The target is a sulfurtransferase from Asterozoa.

Target sequence: MSAESSQPPLEDEDHVYYDGLVRRIKSGNLQLIEVRNAPELEATGTIIENICHVPVPELADALHLPDEEFEARYGHRKPQKTDDNVVFTCRIGNRSLKALNIARELGYTKARHYPGGWTEWVKKNKLALPTK

Starting minibinder sequence: SLEEEIRRLIRELIRINVIKYLGQRLGIKNYRLKARLRELFAEKMKELRELMKEAGLEGYFKEAVREIKREGKREAEEIERRIMQ

Structure prediction before any mutation:
């Protein structure tokens, strides 16, 4: 890698990294979309309160909904194709990458994903993992 | 009548949204319930579209969706206000 800086970038074309995500949460310039299934969220919680939750299997259908139907169903403004603040998240980055690819095929060309996922978030925020 | 069935289904959808919005406002974290409510909402929304199409009212479907969203939010706010008295 030609970038020899001591720190990774906050974001790049496809990614919002941990520090970038923290900044977006603080500023509010963020549409964070959680794509894990509901039992996983029940077990761990989520990165932010009142997260927009669209599991991967229904993401394509959800993004095809008219704006008002999306909002009525999911309780959040529908992402627009011109938005540069859409970020997908999951447990470890695999499903959020799949979500990113789905969104990109549908014309969300500025969408990104958080590759570290829930596991990185918990580790860096010193949150206890669910013990049952 | 078909119109009565449409009105009943709109009321049911509003009630589902009242529960969703109230849960959001109260900070409820029951994610399985939230997911089930979204699934039920989607099923009934599909049913509403089909009924309105049969009734020749498809042109009013967008307004019905706006009403369901608006009234669900309004009623949830009213319920929260009463609880907090």
């Amino acid at each position: 890698m030609s970038a020899e800086s001591s720190q990774p970038p906050l974001e790049d074309e496809d990614h919002v990294y941990y520090d970038g995500l923290v900044r977006r949460i603080k500023s509010g310039n963020l549409q964070l979309i959680e794509v894990r299934n509901a039992p996983e969220l029940e077990a761990t919680g989520t990165i932010i309160e009142n997260i927009c939750h669209v599991p991967v299997p229904e993401l394509a259908d959800a993004l095809h909904l008219p704006d008002e139907e999306f909002e009525a169903r999911y309780g959040h403004r529908k992402p627009q194709k011109t938005d540069d603040n859409v970020v997908f998240t999951c447990r470890i980055g695999n499903r959020s990458l799949k979500a990113l690819n789905i969104a990109r095929e549908l014309g969300y060309t500025k969408a990104r994903h958080y590759p570290g996922g829930w596991t990185e978030w918990v580790k860096k925020n010193k949150l206890a993992l669910p013990t049952k | 009548s078909l119109e009565e069935e449409i009105r009943r289904l709109i009321r049911e959808l509003i009630r589902i949204n009242v529960i969703k919005y109230l849960g959001q406002r109260l900070g409820i974290k029951n994610y399985r319930l939230k997911a089930r409510l979204r699934e039920l909402f989607a099923e009934k929304m599909k049913e509403l579209r089909e009924l309105m199409k049969e009734a020749g009212l498809e042109g009013y479907f967008k307004e019905a969706v706006r009403e369901i969203k608006r009234e669900g939010k309004r009623e949830a706010e009213e319920i929260e206000r009463r609880i907090m008295q």

All structures and outcomes here are computed predictions, and none has been confirmed by experiment.

The first mutant combines Y21R in binder helix 1 with R32K in helix 2. Y21 only grazes target E71 and A72, while R32 rests against target P39. The pair is predicted to impair binding severely. The model finds no reliable placement for the binder, so there are no new contacts to read, and the blame cannot be divided between the changes.

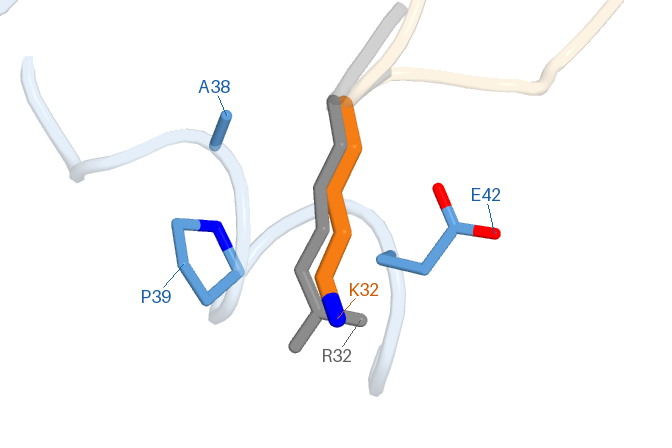
R32K near target A38, P39 and E42, with the old side chain in gray, the new one in orange and target residues in blue. These views use one predicted model apiece and draw its polar contacts as dashes; the text counts only contacts that most of the models share.

Y31K and R32Y alter neighbors in helix 2. Y31 lies against target A38, L41 and T46 and makes a backbone hydrogen bond to target E42, while R32 covers target P39. This mutant comes out far behind in the prediction and has no dependable pose. Lysine may be a poor substitute for a ring on that largely nonpolar patch, and a tyrosine one position along does not rescue the design.

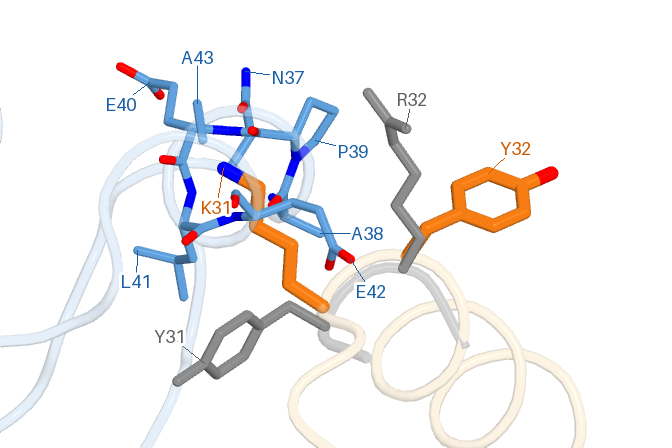
Y31K and R32Y laid onto the parent's pose, beside target N37 through A43.

Next come Q24Y, at a helix 1 residue that touches target N50, and R32Q, at the contact with target P39. Predicted affinity decreases sharply, and the binder's position becomes uncertain. Every mutant so far has lost R32, which suggests that the arginine matters, but each also carries a second change that could be responsible.

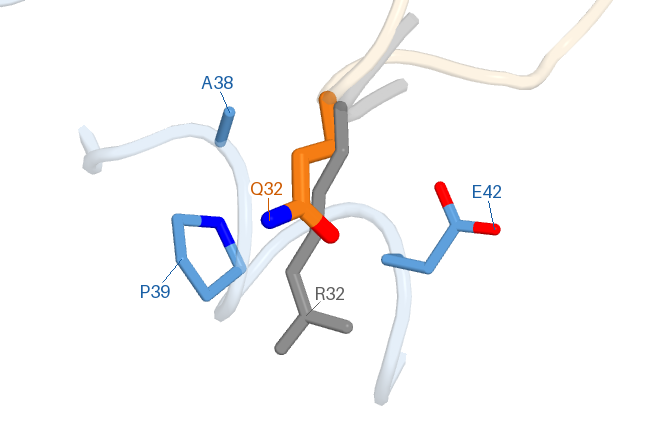
R32Q with target A38, P39 and E42.

R38G removes a helix 2 side chain that hydrogen bonds to target H53 and lies against target H53, R73 and Y74. Its partner, K73L in helix 3, replaces a lysine paired with target E71. The result is a much poorer predicted binder that the model cannot dock with confidence. Losing polar contacts on two helices at once may be more than this interface tolerates.

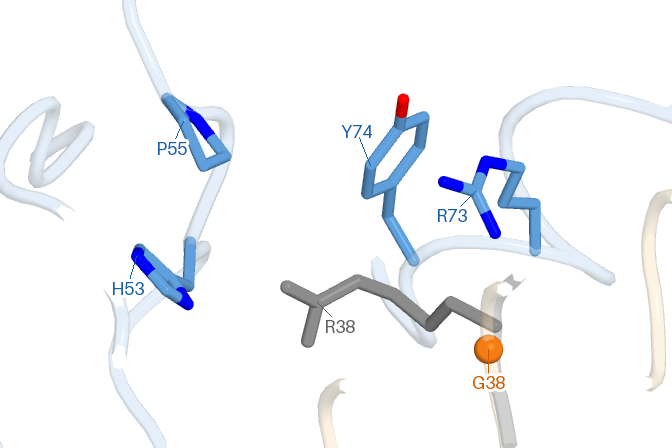
R38G with target H53, P55, R73 and Y74.

R32L and R49Y replace two helix 2 arginines, the first resting on target P39 and the second forming a salt bridge with target E69. The mutant comes out behind in the prediction. L32 keeps the P39 contact and also reaches target A38, whereas Y49 finds no lasting partner. The lost salt bridge is a plausible cause, although neither change is tested alone.

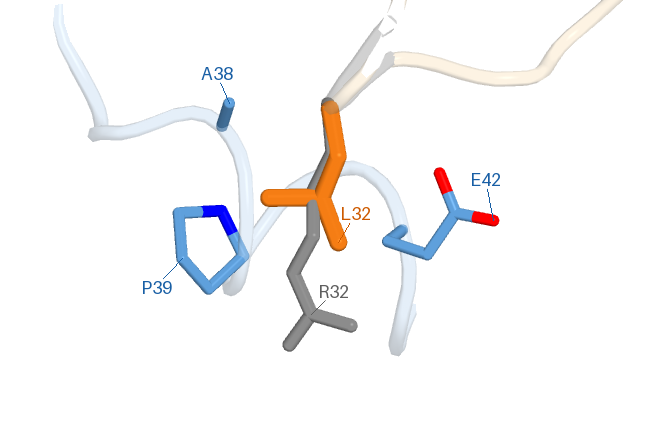
R32L beside target A38, P39 and E42.

K20E reverses the charge of a helix 1 lysine that hydrogen bonds to the backbone of target A72 and R73. With it comes K69Y, at a helix 3 lysine that bridges to target E68 and E71. Predicted affinity decreases greatly, and no trustworthy pose emerges. Glutamate cannot donate hydrogen bonds to backbone carbonyls, and both changes make the binder less positive near an acidic helix, so either could contribute.

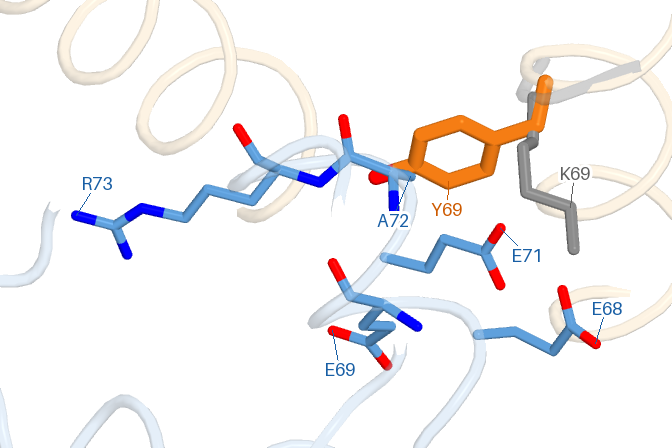
K69Y laid onto the parent's pose, with target E68, E69, E71, A72 and R73.

K29R changes the loop residue paired with target E49, and K69I replaces the lysine paired with target E68 and E71. Together they are predicted to improve binding. R29 keeps the E49 salt bridge, while I69 nestles against target E68, E71 and A72. Elsewhere, binder R38 stops packing against target H53, and binder R66 leaves target E68. Nonpolar contact with alanine and the glutamate stems may make up for the lost charge pairs, though R29 could also supply the gain. Both changes enter the parent sequence.

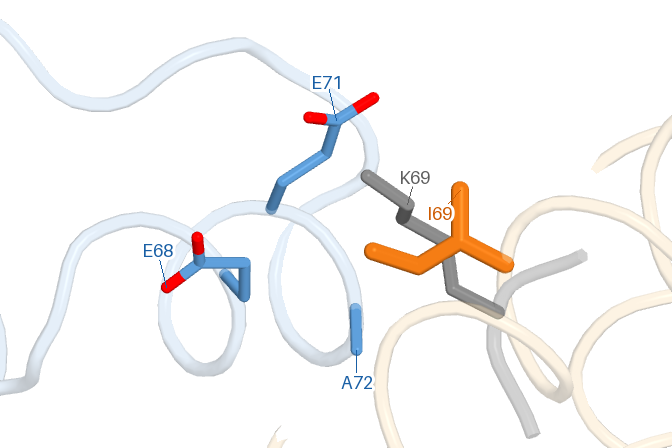
K69I with target E68, E71 and A72.

F41Q and M45H both fall in helix 2, where F41 sits against target A72 and R73 and M45 just brushes target E69 and A72. The mutant is a far poorer predicted binder than the parent sequence, with no settled placement. Two more polar side chains probably weaken the nonpolar cover over target A72.

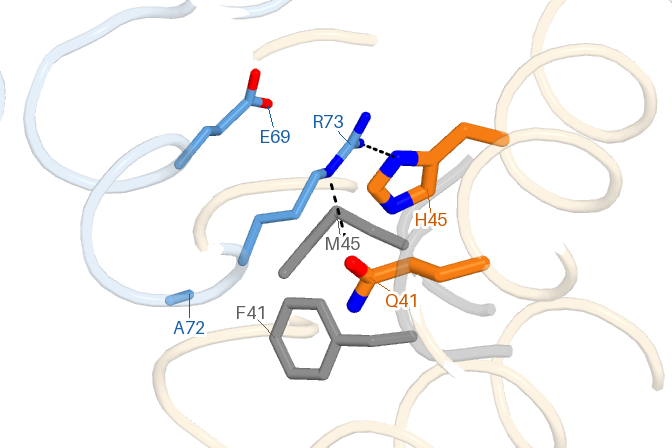
F41Q and M45H facing target E69, A72 and R73.

N17I changes a helix 1 residue that hardly reaches target A72, and A42I enlarges a helix 2 residue that touches target R73. The prediction puts this mutant far behind. I17 now meets A72 and I42 still meets R73, but binder R38 trades its hydrogen bond to target H53 for a salt bridge with target E58, and binder I69 loses target E71. These shifts suggest that the added bulk, perhaps at position 42, disturbs the surrounding fit.

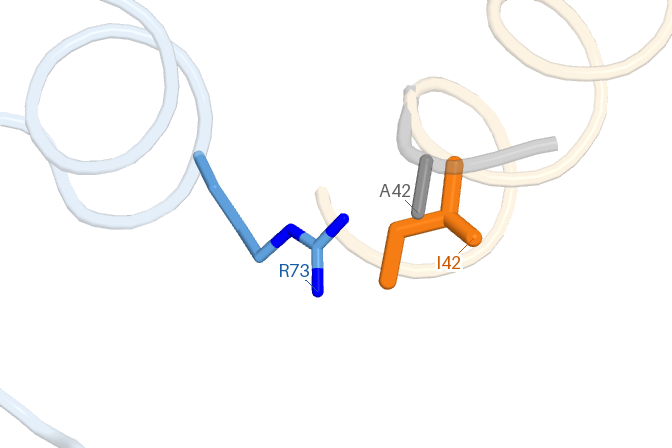
A42I next to target R73.

N17Q lengthens the amide that falls just short of target A72, while F41V shrinks the side chain lying on target A72 and R73. Predicted affinity increases. Q17 presses against A72 and hydrogen bonds to its backbone, and V41 retains both partners of the phenylalanine, although binder V65 slips off target E69. The extra methylene probably brings the amide within reach while valine keeps the site nonpolar, but the two effects are not separated. The parent sequence now carries N17Q, K29R, F41V and K69I.

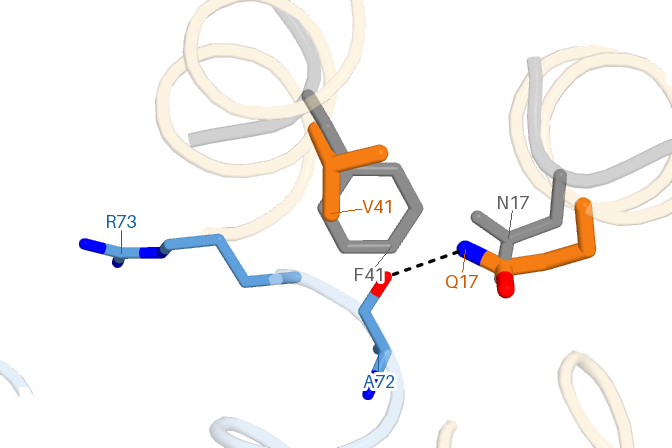
F41V and N17Q with target A72 and R73.

Q17M replaces the glutamine bonded to the backbone of target A72, and N30D changes a loop residue in faint contact with target E42. Predicted binding is essentially unchanged. M17 touches A72 without the hydrogen bond, and D30 sits close to the like charge of E42. Binder Y31 gains packing against E42 and binder R32 a salt bridge to it, which may offset those costs. Neither change is kept.

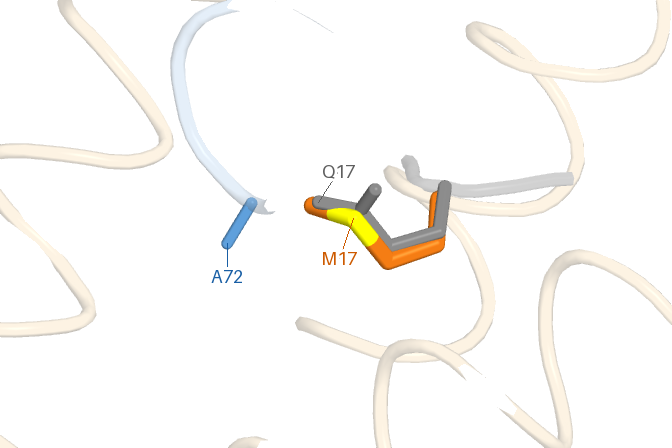
Q17M beside target A72.

Y21R and R38G now appear together. In the parent sequence, Y21 rests on target G75, and R38 hydrogen bonds to target H53 while lying against target H53, R73 and Y74. The mutant comes out about level in the prediction and is not adopted. R21 forms a salt bridge with target E71, and G38 scarcely reaches target R73. Binder Y31 and R32 add packing against target E42, as does binder M45 against target E69. These gains may balance the missing arginine. Both changes appeared earlier in mutants that fell far behind, so their effects seem to depend on the accompanying change or the parent.

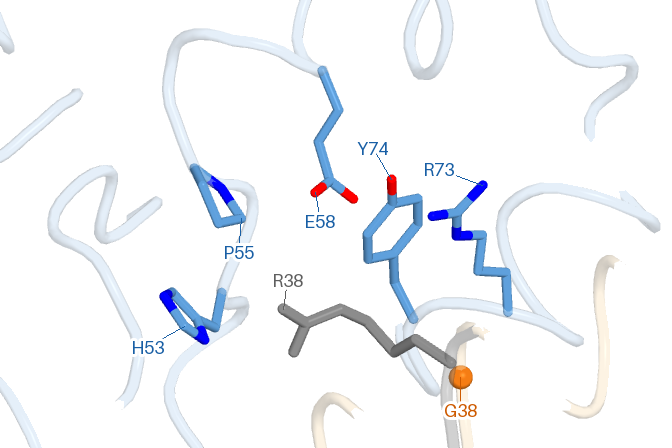
R38G among target H53, P55, E58, R73 and Y74.

Y21R, at the contact with target G75, is next paired with G27K, at a loop glycine that skims target E49. Predicted affinity stays about the same, and the parent sequence stands. K27 leans on E49, but R21 only grazes target E71, and binder K73 loses its salt bridge there. Binder Y31 gives up a hydrogen bond to target T46, while it and binder R32 engage target E42 more closely. The gains and losses appear to cancel.

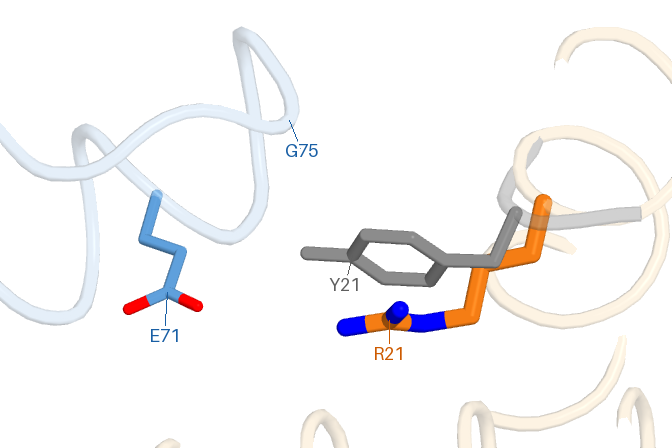
Y21R with target E71 and G75.

Y31R replaces the ring that covers target A38, L41 and T46 and hydrogen bonds to T46. V41A trims the side chain on target A72 and R73. The pair is predicted to impair binding heavily, leaving no credible pose. Both changes take away nonpolar surface, and the outcome echoes the mutants containing Y31K and F41Q, though it does not single out either position.

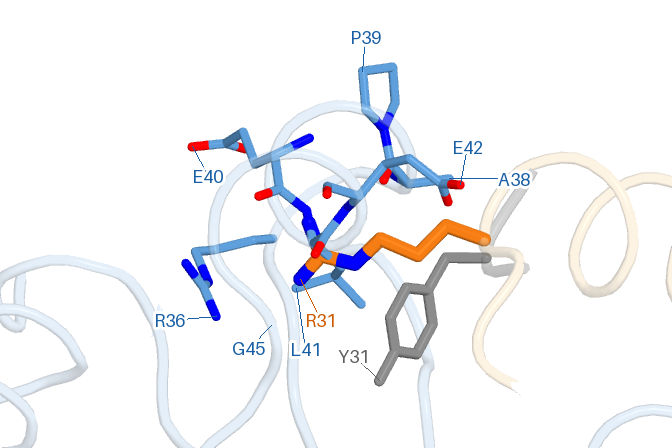
Y31R laid onto the parent's pose, with target residues including A38, P39, L41 and E42.

Q24H changes a glutamine that touches target N50 and hydrogen bonds to the backbone of target G75, while A42E replaces the alanine against target R73. This is a poorer predicted binder. H24 gains a hydrogen bond to N50 but lacks the one to G75, and E42 forms a salt bridge with R73. The new polar pairs may not repay the lost backbone bond or the cost of fitting a larger, charged group at position 42.

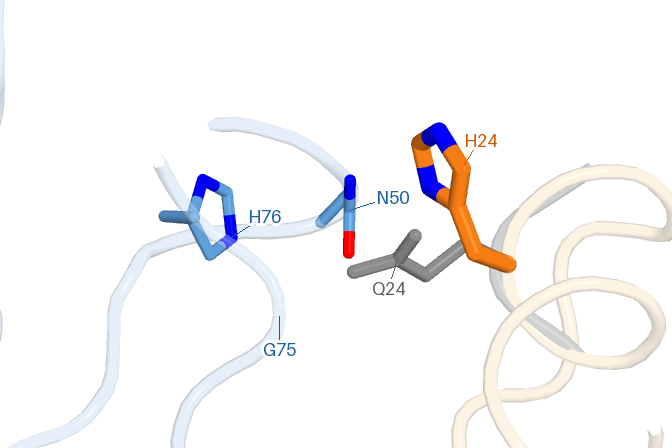
Q24H with target N50, G75 and H76.

R38L replaces the arginine spanning target H53, R73 and Y74, and A42S adds a hydroxyl to the alanine on target R73. Predicted affinity decreases steeply. L38 stays against R73 and Y74, with a backbone hydrogen bond to R73, but loses H53. S42 also hydrogen bonds to R73. Farther away, binder R32 moves from target P39 to E42, binder K34 bonds to the backbone of target I51, and binder R66 touches target E68. Since R38G was tolerated alongside Y21R, losing H53 is an incomplete explanation, and serine at 42 or a shifted fit may contribute.

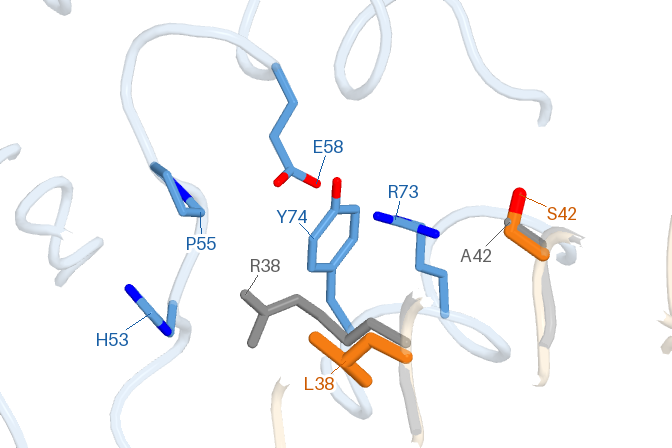
R38L and A42S with target H53, P55, E58, R73 and Y74.

N30Y, at the loop residue just within reach of target E42, accompanies another A42E at the contact with target R73. The mutant comes out behind in the prediction. Y30 remains only marginally in touch with the target, and binder E42 again lies against R73 and forms a salt bridge with it. Both mutants containing A42E fall behind, which points toward that change, though the contacts themselves do not show why.

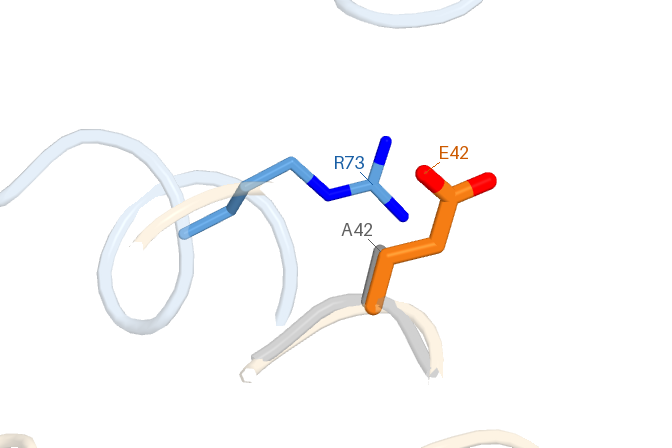
A42E beside target R73.

The best design overall is the parent sequence carrying N17Q, K29R, F41V and K69I. It is a far better predicted binder than the starting design, and its interface is modelled with confidence.

Final sequence: SLEEEIRRLIRELIRIQVIKYLGQRLGIRNYRLKARLRELVAEKMKELRELMKEAGLEGYFKEAVREIIREGKREAEEIERRIMQ

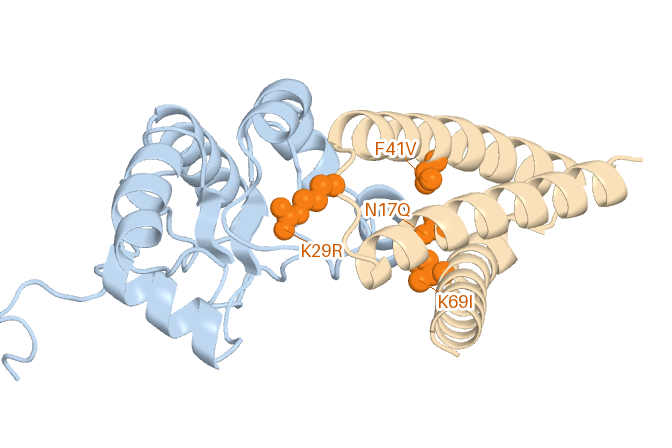
The whole final complex, with the target in pale blue, the binder in pale orange and the side chains that differ from the start as orange spheres.

The predictions favor a binder that surrounds target A72 and R73 with compact nonpolar side chains and offers hydrogen bond donors to the nearby backbone. Binder V41, A42 and I69 supply the packing, while binder Q17, K20 and Q24 reach the backbone of target A72, R73 and G75, respectively. On the patch formed by target A38, P39, L41 and T46, the favored binder residues are tyrosine at 31 and arginine at 32. Positive side chains at binder 29, 49 and 73 pair with target E49, E69 and E71, and binder F61 and V65 lie against target E69 and E68. Binder R38 spans target H53, R73 and Y74, although one mutant does without it at no clear predicted cost.

The predictions disfavor mutants with a basic residue in place of binder Y31, glutamine or alanine at 41, an acid at 20, or isoleucine, glutamate or serine at 42. Because changes always come in pairs, each of these preferences is an inference. An added salt bridge is no guarantee of higher predicted affinity here, and even beside the target's glutamates a nonpolar side chain that fits can serve well.